Mutations in a minibinder against hemerythrin

The target is bacterial hemerythrin: MALMEWNDNMSVGLETADIHHKKLVSMVNSLHEAMLKGETKEVLAKILHALIVYTEKHFEYEEGLFKTNNYPDYDSHKREHDELTAQVKSLNDEFNSGSISLSIEVMTFLKNWLTEHIMDSDMKAGKYLNSKGVH

The starting minibinder is: SGEKKMRMFQIPLDVVFLALQAELAIAKVISAKREGASEEEFQKALKNFYKKFNEFRNYFNSIPDDMLIDKTREFAEEVLEFLEEEVKKVLAQ

This is the structural model for those sequences.
Amino acid sequence: MALMEWNDNMSVGLETADIHHKKLVSMVNSLHEAMLKGETKEVLAKILHALIVYTEKHFEYEEGLFKTNNYPDYDSHKREHDELTAQVKSLNDEFNSGSISLSIEVMTFLKNWLTEHIMDSDMKAGKYLNSKGVH
Amino acid sequence: SGEKKMRMFQIPLDVVFLALQAELAIAKVISAKREGASEEEFQKALKNFYKKFNEFRNYFNSIPDDMLIDKTREFAEEVLEFLEEEVKKVLAQ
Repeated sequence: MALMEWNDNMSVGLETADIHHKKLVSMVNSLHEAMLKGETKEVLAKILHALIVYTEKHFEYEEGLFKTNNYPDYDSHKREHDELTAQVKSLNDEFNSGSISLSIEVMTFLKNWLTEHIMDSDMKAGKYLNSKGVH
Repeated sequence: SGEKKMRMFQIPLDVVFLALQAELAIAKVISAKREGASEEEFQKALKNFYKKFNEFRNYFNSIPDDMLIDKTREFAEEVLEFLEEEVKKVLAQ
């Protein structure tokens, strides 16, 4: 059973962002599956690294899109992106140093970290952009 | 054009995702060998790895030089080298 299942309620009304979000969900699920199967620390580290890199590029895409379309809450949204990035990078540092291991609690944090941003801040941005004809 | 601008935004994302799919595929090959999977299961994992590896490599090679930033090129080249080393090691066992 996957940790996360994409459903249409997670669509933010932006086609490209939805594609990115589906791939981020896939990456979180891959990390969870690898943890449950007892994959090596090296494999887990590669998945976590890819998740972080993809997240940074995805946030860069969203920030560019929002700026181009004069999204009024751009500054607030970017601050949230910066905080989310710092949180997952801190997790990555602790994991690689051996200070923590992956666990169900860590995977729940990553699940919520991803879904709460999508369902709140990205949903708000999507509604604004849809009102301007951007999909 | 707007299509070129969109492709330039997509390239790093596609590279990262395709690279990860290939990395996960080689991890499954390595696990199958370590755990003593049947020859049929091992060959199935290996064929899937080559499928993912070729998808990644072909995509990377398809990117025009003027659309590929240095960070993305360096990342992709490091992953390709890693994948080639890992498959050689598992086949040598």

All structures and changes in binding described here come from prediction, not experiment.

1. Q: What does Phe9Ile/Ser31Arg, in the binder's first helix, do to the starting design? A: It makes binding far more likely, by the model, and this candidate becomes the baseline. Ser31 only grazes target Glu39, whereas Arg31 forms a salt bridge with it and lies against target Lys37 despite their like charges. Ile9 keeps the contact Phe9 has with target Tyr61. The salt bridge is a plausible source of the gain, but the two mutations arrive together.

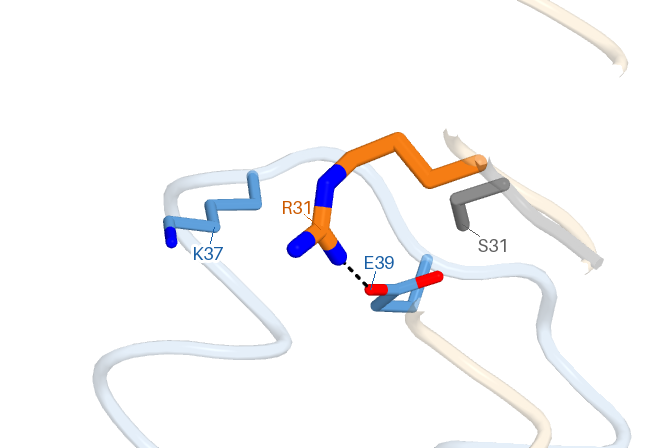
Ser31Arg is shown with the old side chain in gray, the new one in orange, and target Lys37 and Glu39 in blue. Each close-up shows one of several predicted models, with close polar atoms joined by dashes; only those that persist from model to model count as bonds in the text.

2. Q: What happens with Arg31Ile alone? A: The candidate is far less likely to bind, by the model, so Arg31 stays. Isoleucine is short and uncharged and cannot replace the salt bridge to target Glu39. That explanation is an inference, since the model cannot place this binder reliably on the target.

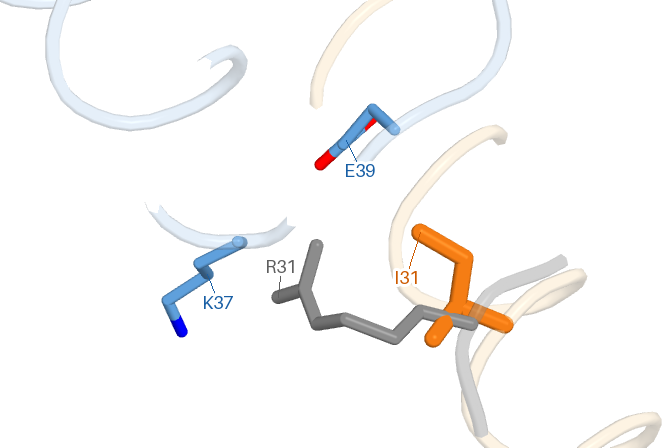
Arg31Ile is shown beside target Lys37 and Glu39.

3. Q: How does Ile9Ala/Leu24Gln, also in the first helix, fare? A: The model rates it far less likely to bind, and neither mutation is kept. Ala9 loses the contact with target Tyr61. Leu24 touches target Ser30 and Ile47, while Gln24 hydrogen bonds to Ser30 and leaves Ile47. Both mutations remove nonpolar contact, and either could account for the drop.

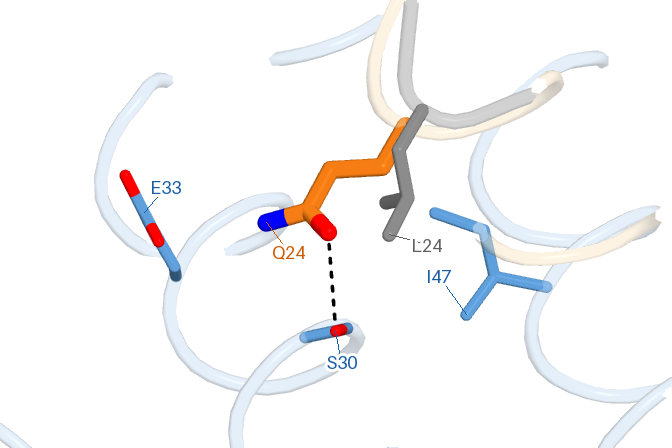
Leu24Gln appears with target Ser30, Glu33 and Ile47.

4. Q: What about an aromatic side chain, with Arg31Tyr? A: Binding is far less likely, by the model, and the baseline stands. Tyr31 makes no lasting contact where arginine meets target Lys37 and Glu39. Nearby, binder Arg34 loses its hydrogen bonds to the target backbone, and binder Leu24 parts from target Ser30. This suggests that Arg31 helps seat this end of the helix.

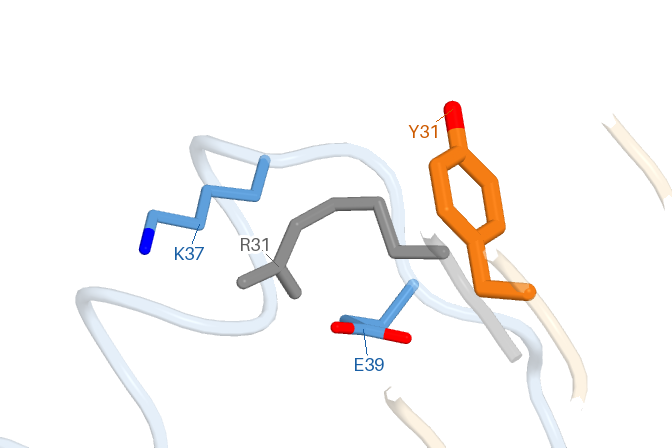
Arg31Tyr is drawn next to target Lys37 and Glu39.

5. Q: Which way does Phe17Trp/Arg34Lys move the prediction? A: This candidate is more likely to bind, by the model, and both mutations enter the baseline. In the middle of the first helix, Trp17 keeps the phenylalanine's contacts with target Lys23 and Met27 and adds Ser26. Lys34 gives up the arginine's hydrogen bonds to the backbone of target Lys37 and Gly38. The broader ring probably supplies the gain, though it is not tested alone.

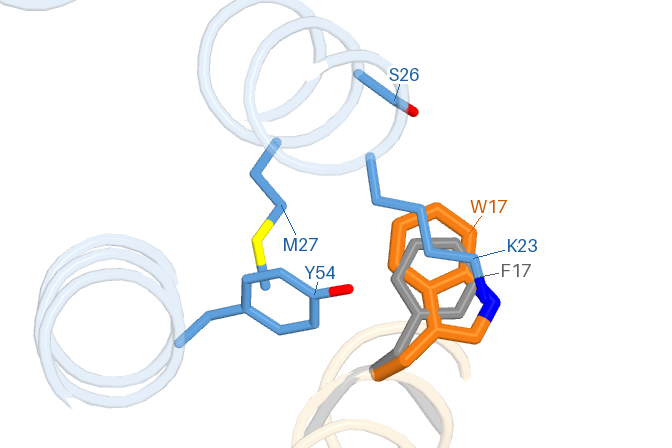
Phe17Trp is shown among target Lys23, Ser26, Met27 and Tyr54.

6. Q: What follows from Leu20Arg/Thr72Tyr, in the first and third helices? A: By the model, the binder becomes far less likely to bind, and the pair is dropped. No dependable bound structure emerges. In the baseline, Thr72 only brushes target Lys57, while Leu20 sits against target Met27, Ile47 and Ala50. Putting a charge into that nonpolar patch is the likelier problem.

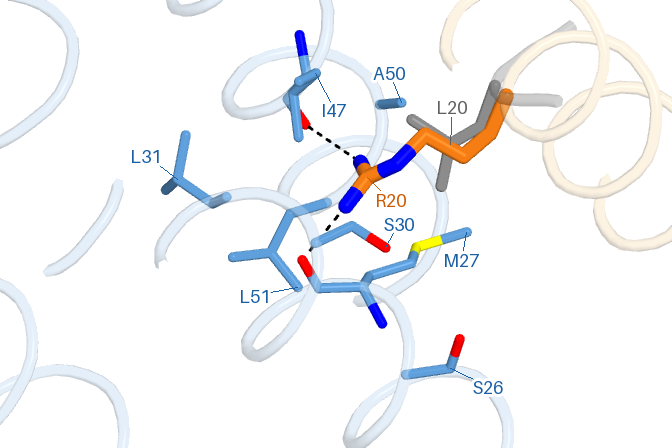
Leu20Arg is drawn with surrounding target residues, including Met27, Ile47 and Ala50.

7. Q: How does Gln10Tyr/Leu20Met compare? A: It is about as likely to bind as the baseline, by the model, and is not adopted. Met20 touches target Met27, Ile47 and Ala50 just as leucine does, while Tyr10 loses the glutamine's hydrogen bond to target His20. Unless the effects cancel, position 20 accepts another flexible nonpolar side chain and that hydrogen bond matters little.

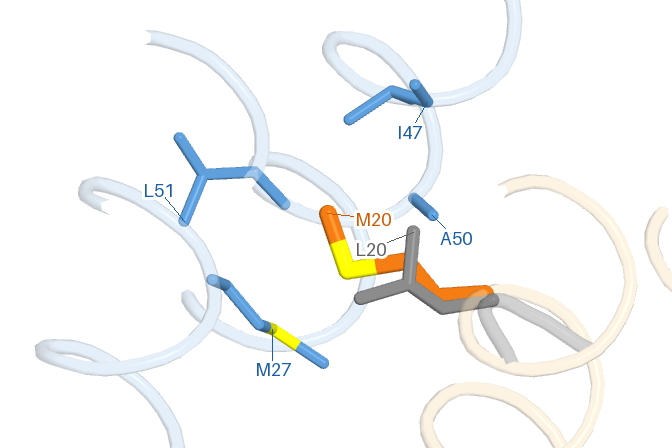
Leu20Met appears with target Met27, Ile47, Ala50 and Leu51.

8. Q: What is the effect of Val16Leu/Arg31Lys? A: The model finds this candidate less likely to bind, so the baseline is unchanged. Leu16, in the first helix, meets the same target residues as valine: Ala50, Val53 and Tyr54. Lys31 hydrogen bonds to the backbone of target Lys37 but lacks the salt bridge to Glu39. Positive charge alone may not be enough at position 31, although the larger Leu16 could also contribute.

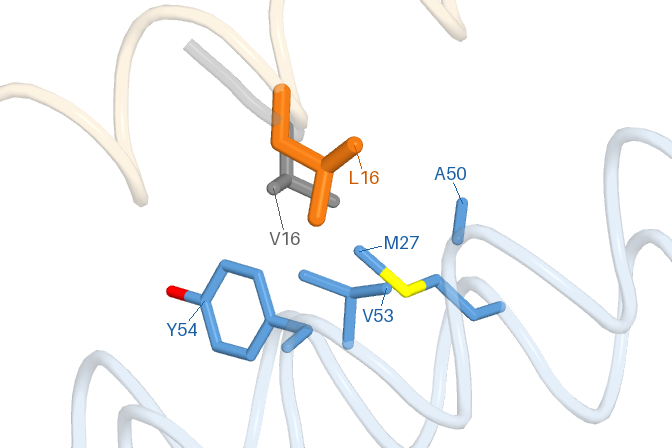
Val16Leu is shown with target Met27, Ala50, Val53 and Tyr54.

9. Q: And Arg31Trp on its own? A: Binding becomes less likely, by the model, and arginine is retained. Trp31 holds neither target Lys37 nor Glu39, and in the third helix binder Phe75 loses touch with target Ala50 and Val53. Bulk appears to be no substitute for a charged group that reaches the glutamate.

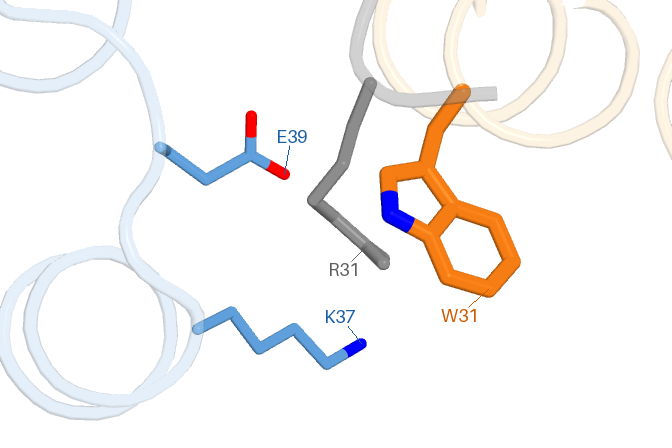
Arg31Trp is pictured near target Lys37 and Glu39.

10. Q: What does Glu23Ile, in the first helix, do? A: It yields a candidate more likely to bind, by the model, which becomes the baseline. Both side chains lie against target Lys46, and isoleucine may better suit the nonpolar stem of that lysine. Elsewhere, binder Thr72 and Phe82 gain contacts with target Val53 and Val43 respectively, while binder Gln10 loses target His20 and binder Leu20 loses target Ala50. These mixed shifts only partly explain the gain.

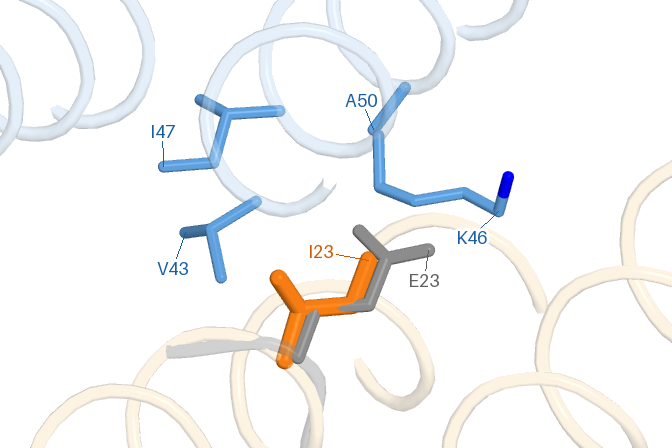
Glu23Ile is drawn with target Val43, Lys46, Ile47 and Ala50.

11. Q: Where does Lys34Arg/Val79Ile land? A: The modelled likelihood of binding stays about the same, and the baseline is kept. Arg34 hydrogen bonds to the backbone of target Gly38, where lysine has no steady partner. In the third helix, Ile79 rests on target Lys46, which valine hardly reaches. Binder Met6 and Thr72 lose their contacts, however, perhaps offsetting these additions.

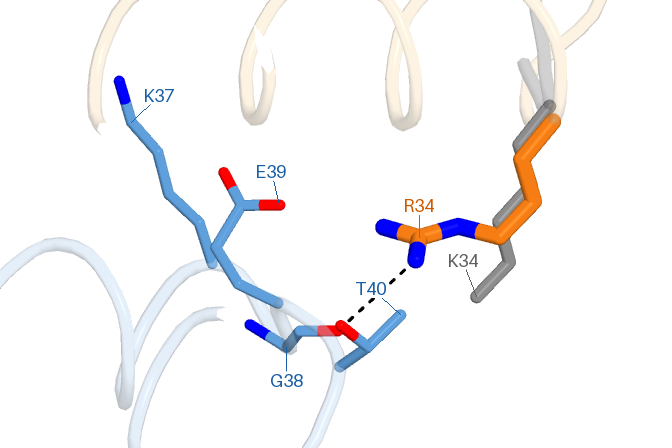
Lys34Arg appears beside target Lys37, Gly38, Glu39 and Thr40.

12. Q: What comes of Phe82His, in the third helix? A: The candidate is less likely to bind, by the model, so Phe82 remains. Phenylalanine covers target Glu42, Val43 and Lys46. Histidine adds a hydrogen bond to Glu42 but loses Val43, and binder Thr72 and Phe75 both lose target Val53. The nonpolar ring seems to be worth more here than the hydrogen bond.

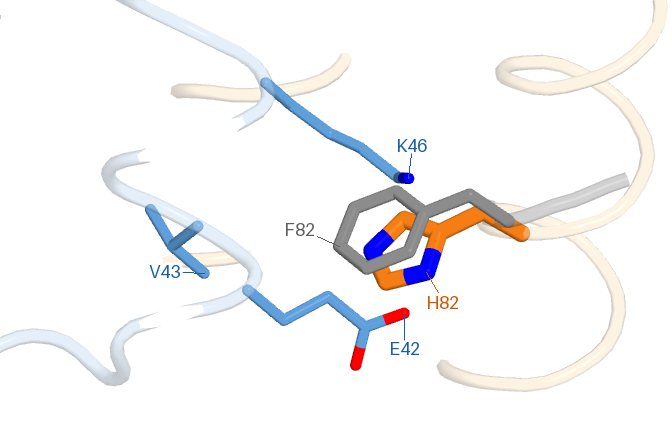
Phe82His is shown with target Glu42, Val43 and Lys46.

13. Q: How does the binder respond to Leu13Tyr/Thr72Tyr? A: By the model it is about equally likely to bind, and neither mutation is carried forward. Tyr13 keeps the leucine's contacts with target His20, Tyr54 and Lys57, adding His58 and a hydrogen bond to the Lys57 backbone. Tyr72 extends from target Val53 to Lys57. Meanwhile binder Met6 and Ile9 leave target Tyr61, so the larger rings may simply trade one set of contacts for another.

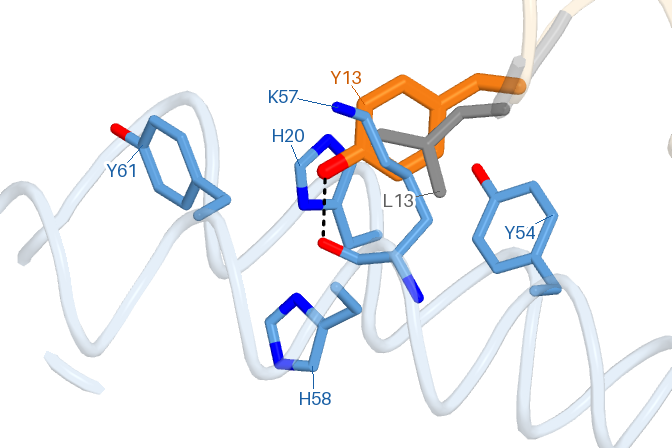
Leu13Tyr is drawn among target His20, Tyr54, Lys57, His58 and Tyr61.

14. Q: What about Phe75His, in the third helix? A: The model sees essentially no change in the likelihood of binding, and Phe75 stays. His75 preserves the ring's contacts with target His49, Ala50 and Val53 and adds a hydrogen bond to His49. Unlike histidine at binder position 82, it keeps all the phenylalanine's partners, which may be why it is tolerated.

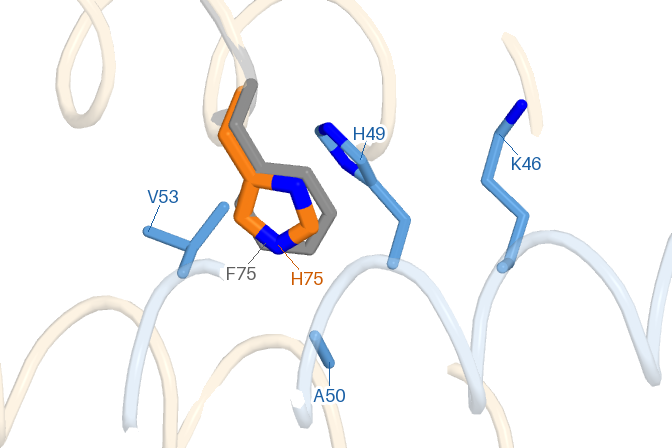
Phe75His appears with target Lys46, His49, Ala50 and Val53.

15. Q: What is the result of Ile23Asp/Ala27Asn, a turn apart in the first helix? A: This candidate is far less likely to bind, by the model, and is set aside. Asp23 replaces the isoleucine's nonpolar contact with a salt bridge to target Lys46, and Asn27 meets target Val43 as alanine does. The cost of stripping water from two polar groups may outweigh the salt bridge, but the mutations cannot be judged separately.

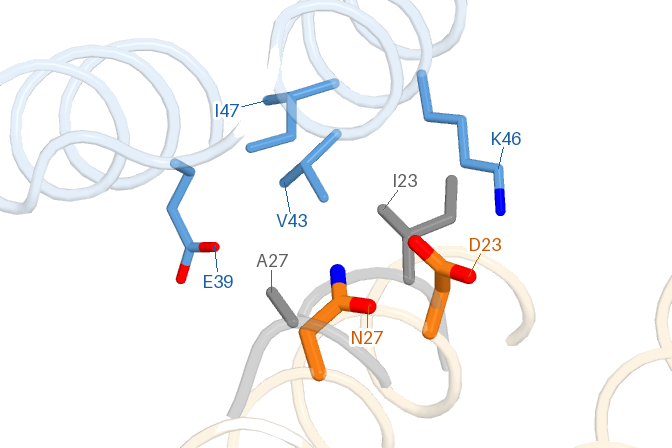
Ile23Asp/Ala27Asn is shown with target Glu39, Val43, Lys46 and Ile47.

16. Q: How does Leu13Ser/Glu78Asp turn out? A: Binding is less likely, by the model, and the baseline holds. Ser13 retains target Tyr54 but loses His20 and Lys57. In the third helix, Asp78 forms a salt bridge with target Lys46, which the glutamate only skims. The loss of leucine's bulk probably costs more than that bridge returns.

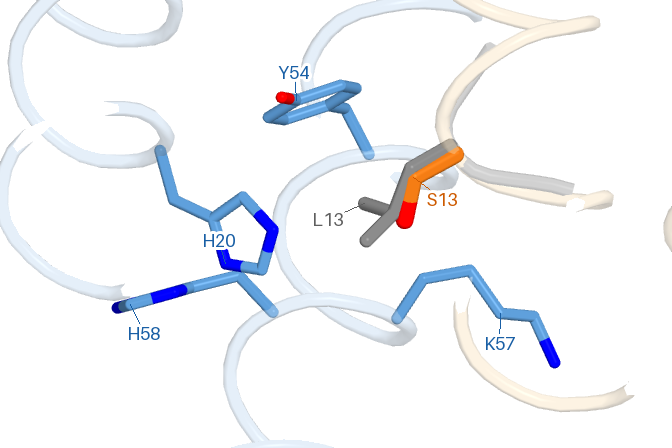
Leu13Ser is pictured with target His20, Tyr54, Lys57 and His58.

The best design overall is candidate 10, which carries Phe9Ile/Phe17Trp/Glu23Ile/Ser31Arg/Arg34Lys. By the model, it is far more likely to bind than the starting design, and its interface is predicted with confidence.

Its sequence is: SGEKKMRMIQIPLDVVWLALQAILAIAKVIRAKKEGASEEEFQKALKNFYKKFNEFRNYFNSIPDDMLIDKTREFAEEVLEFLEEEVKKVLAQ

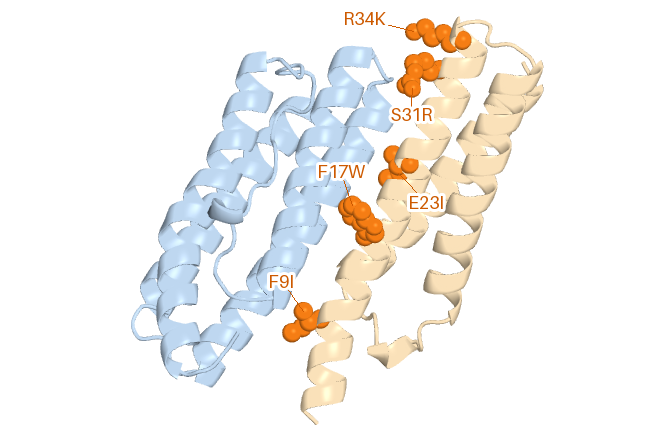
The whole final complex has the target in pale blue and the binder in pale orange, with side chains that differ from the start as orange spheres.

What, then, does hemerythrin want from a binder? The predictions favor a largely nonpolar face along the first helix. Binder Ile9 meets target Tyr61, a large side chain at position 13 spans target His20, Tyr54 and Lys57, and Val16 sits by target Ala50 and Val53. Further along, the favored pattern is a broad aromatic at 17 over target Lys23, Ser26 and Met27, leucine or methionine at 20 and leucine at 24 against target Ile47, isoleucine at 23 beside target Lys46, and alanine at 27 against target Val43. The clearest polar preference is arginine at 31, paired with target Glu39. On the third helix, the predictions favor phenylalanine at 82 and accept phenylalanine or histidine at 75.

They disfavor nonpolar or aromatic replacements for binder Arg31 and, on the evidence of paired mutations, small side chains at 9 and 13 and charged or polar ones at 20, 23, 24 and 27. On this surface, a new hydrogen bond or salt bridge is generally not predicted to repay the nonpolar contact it displaces.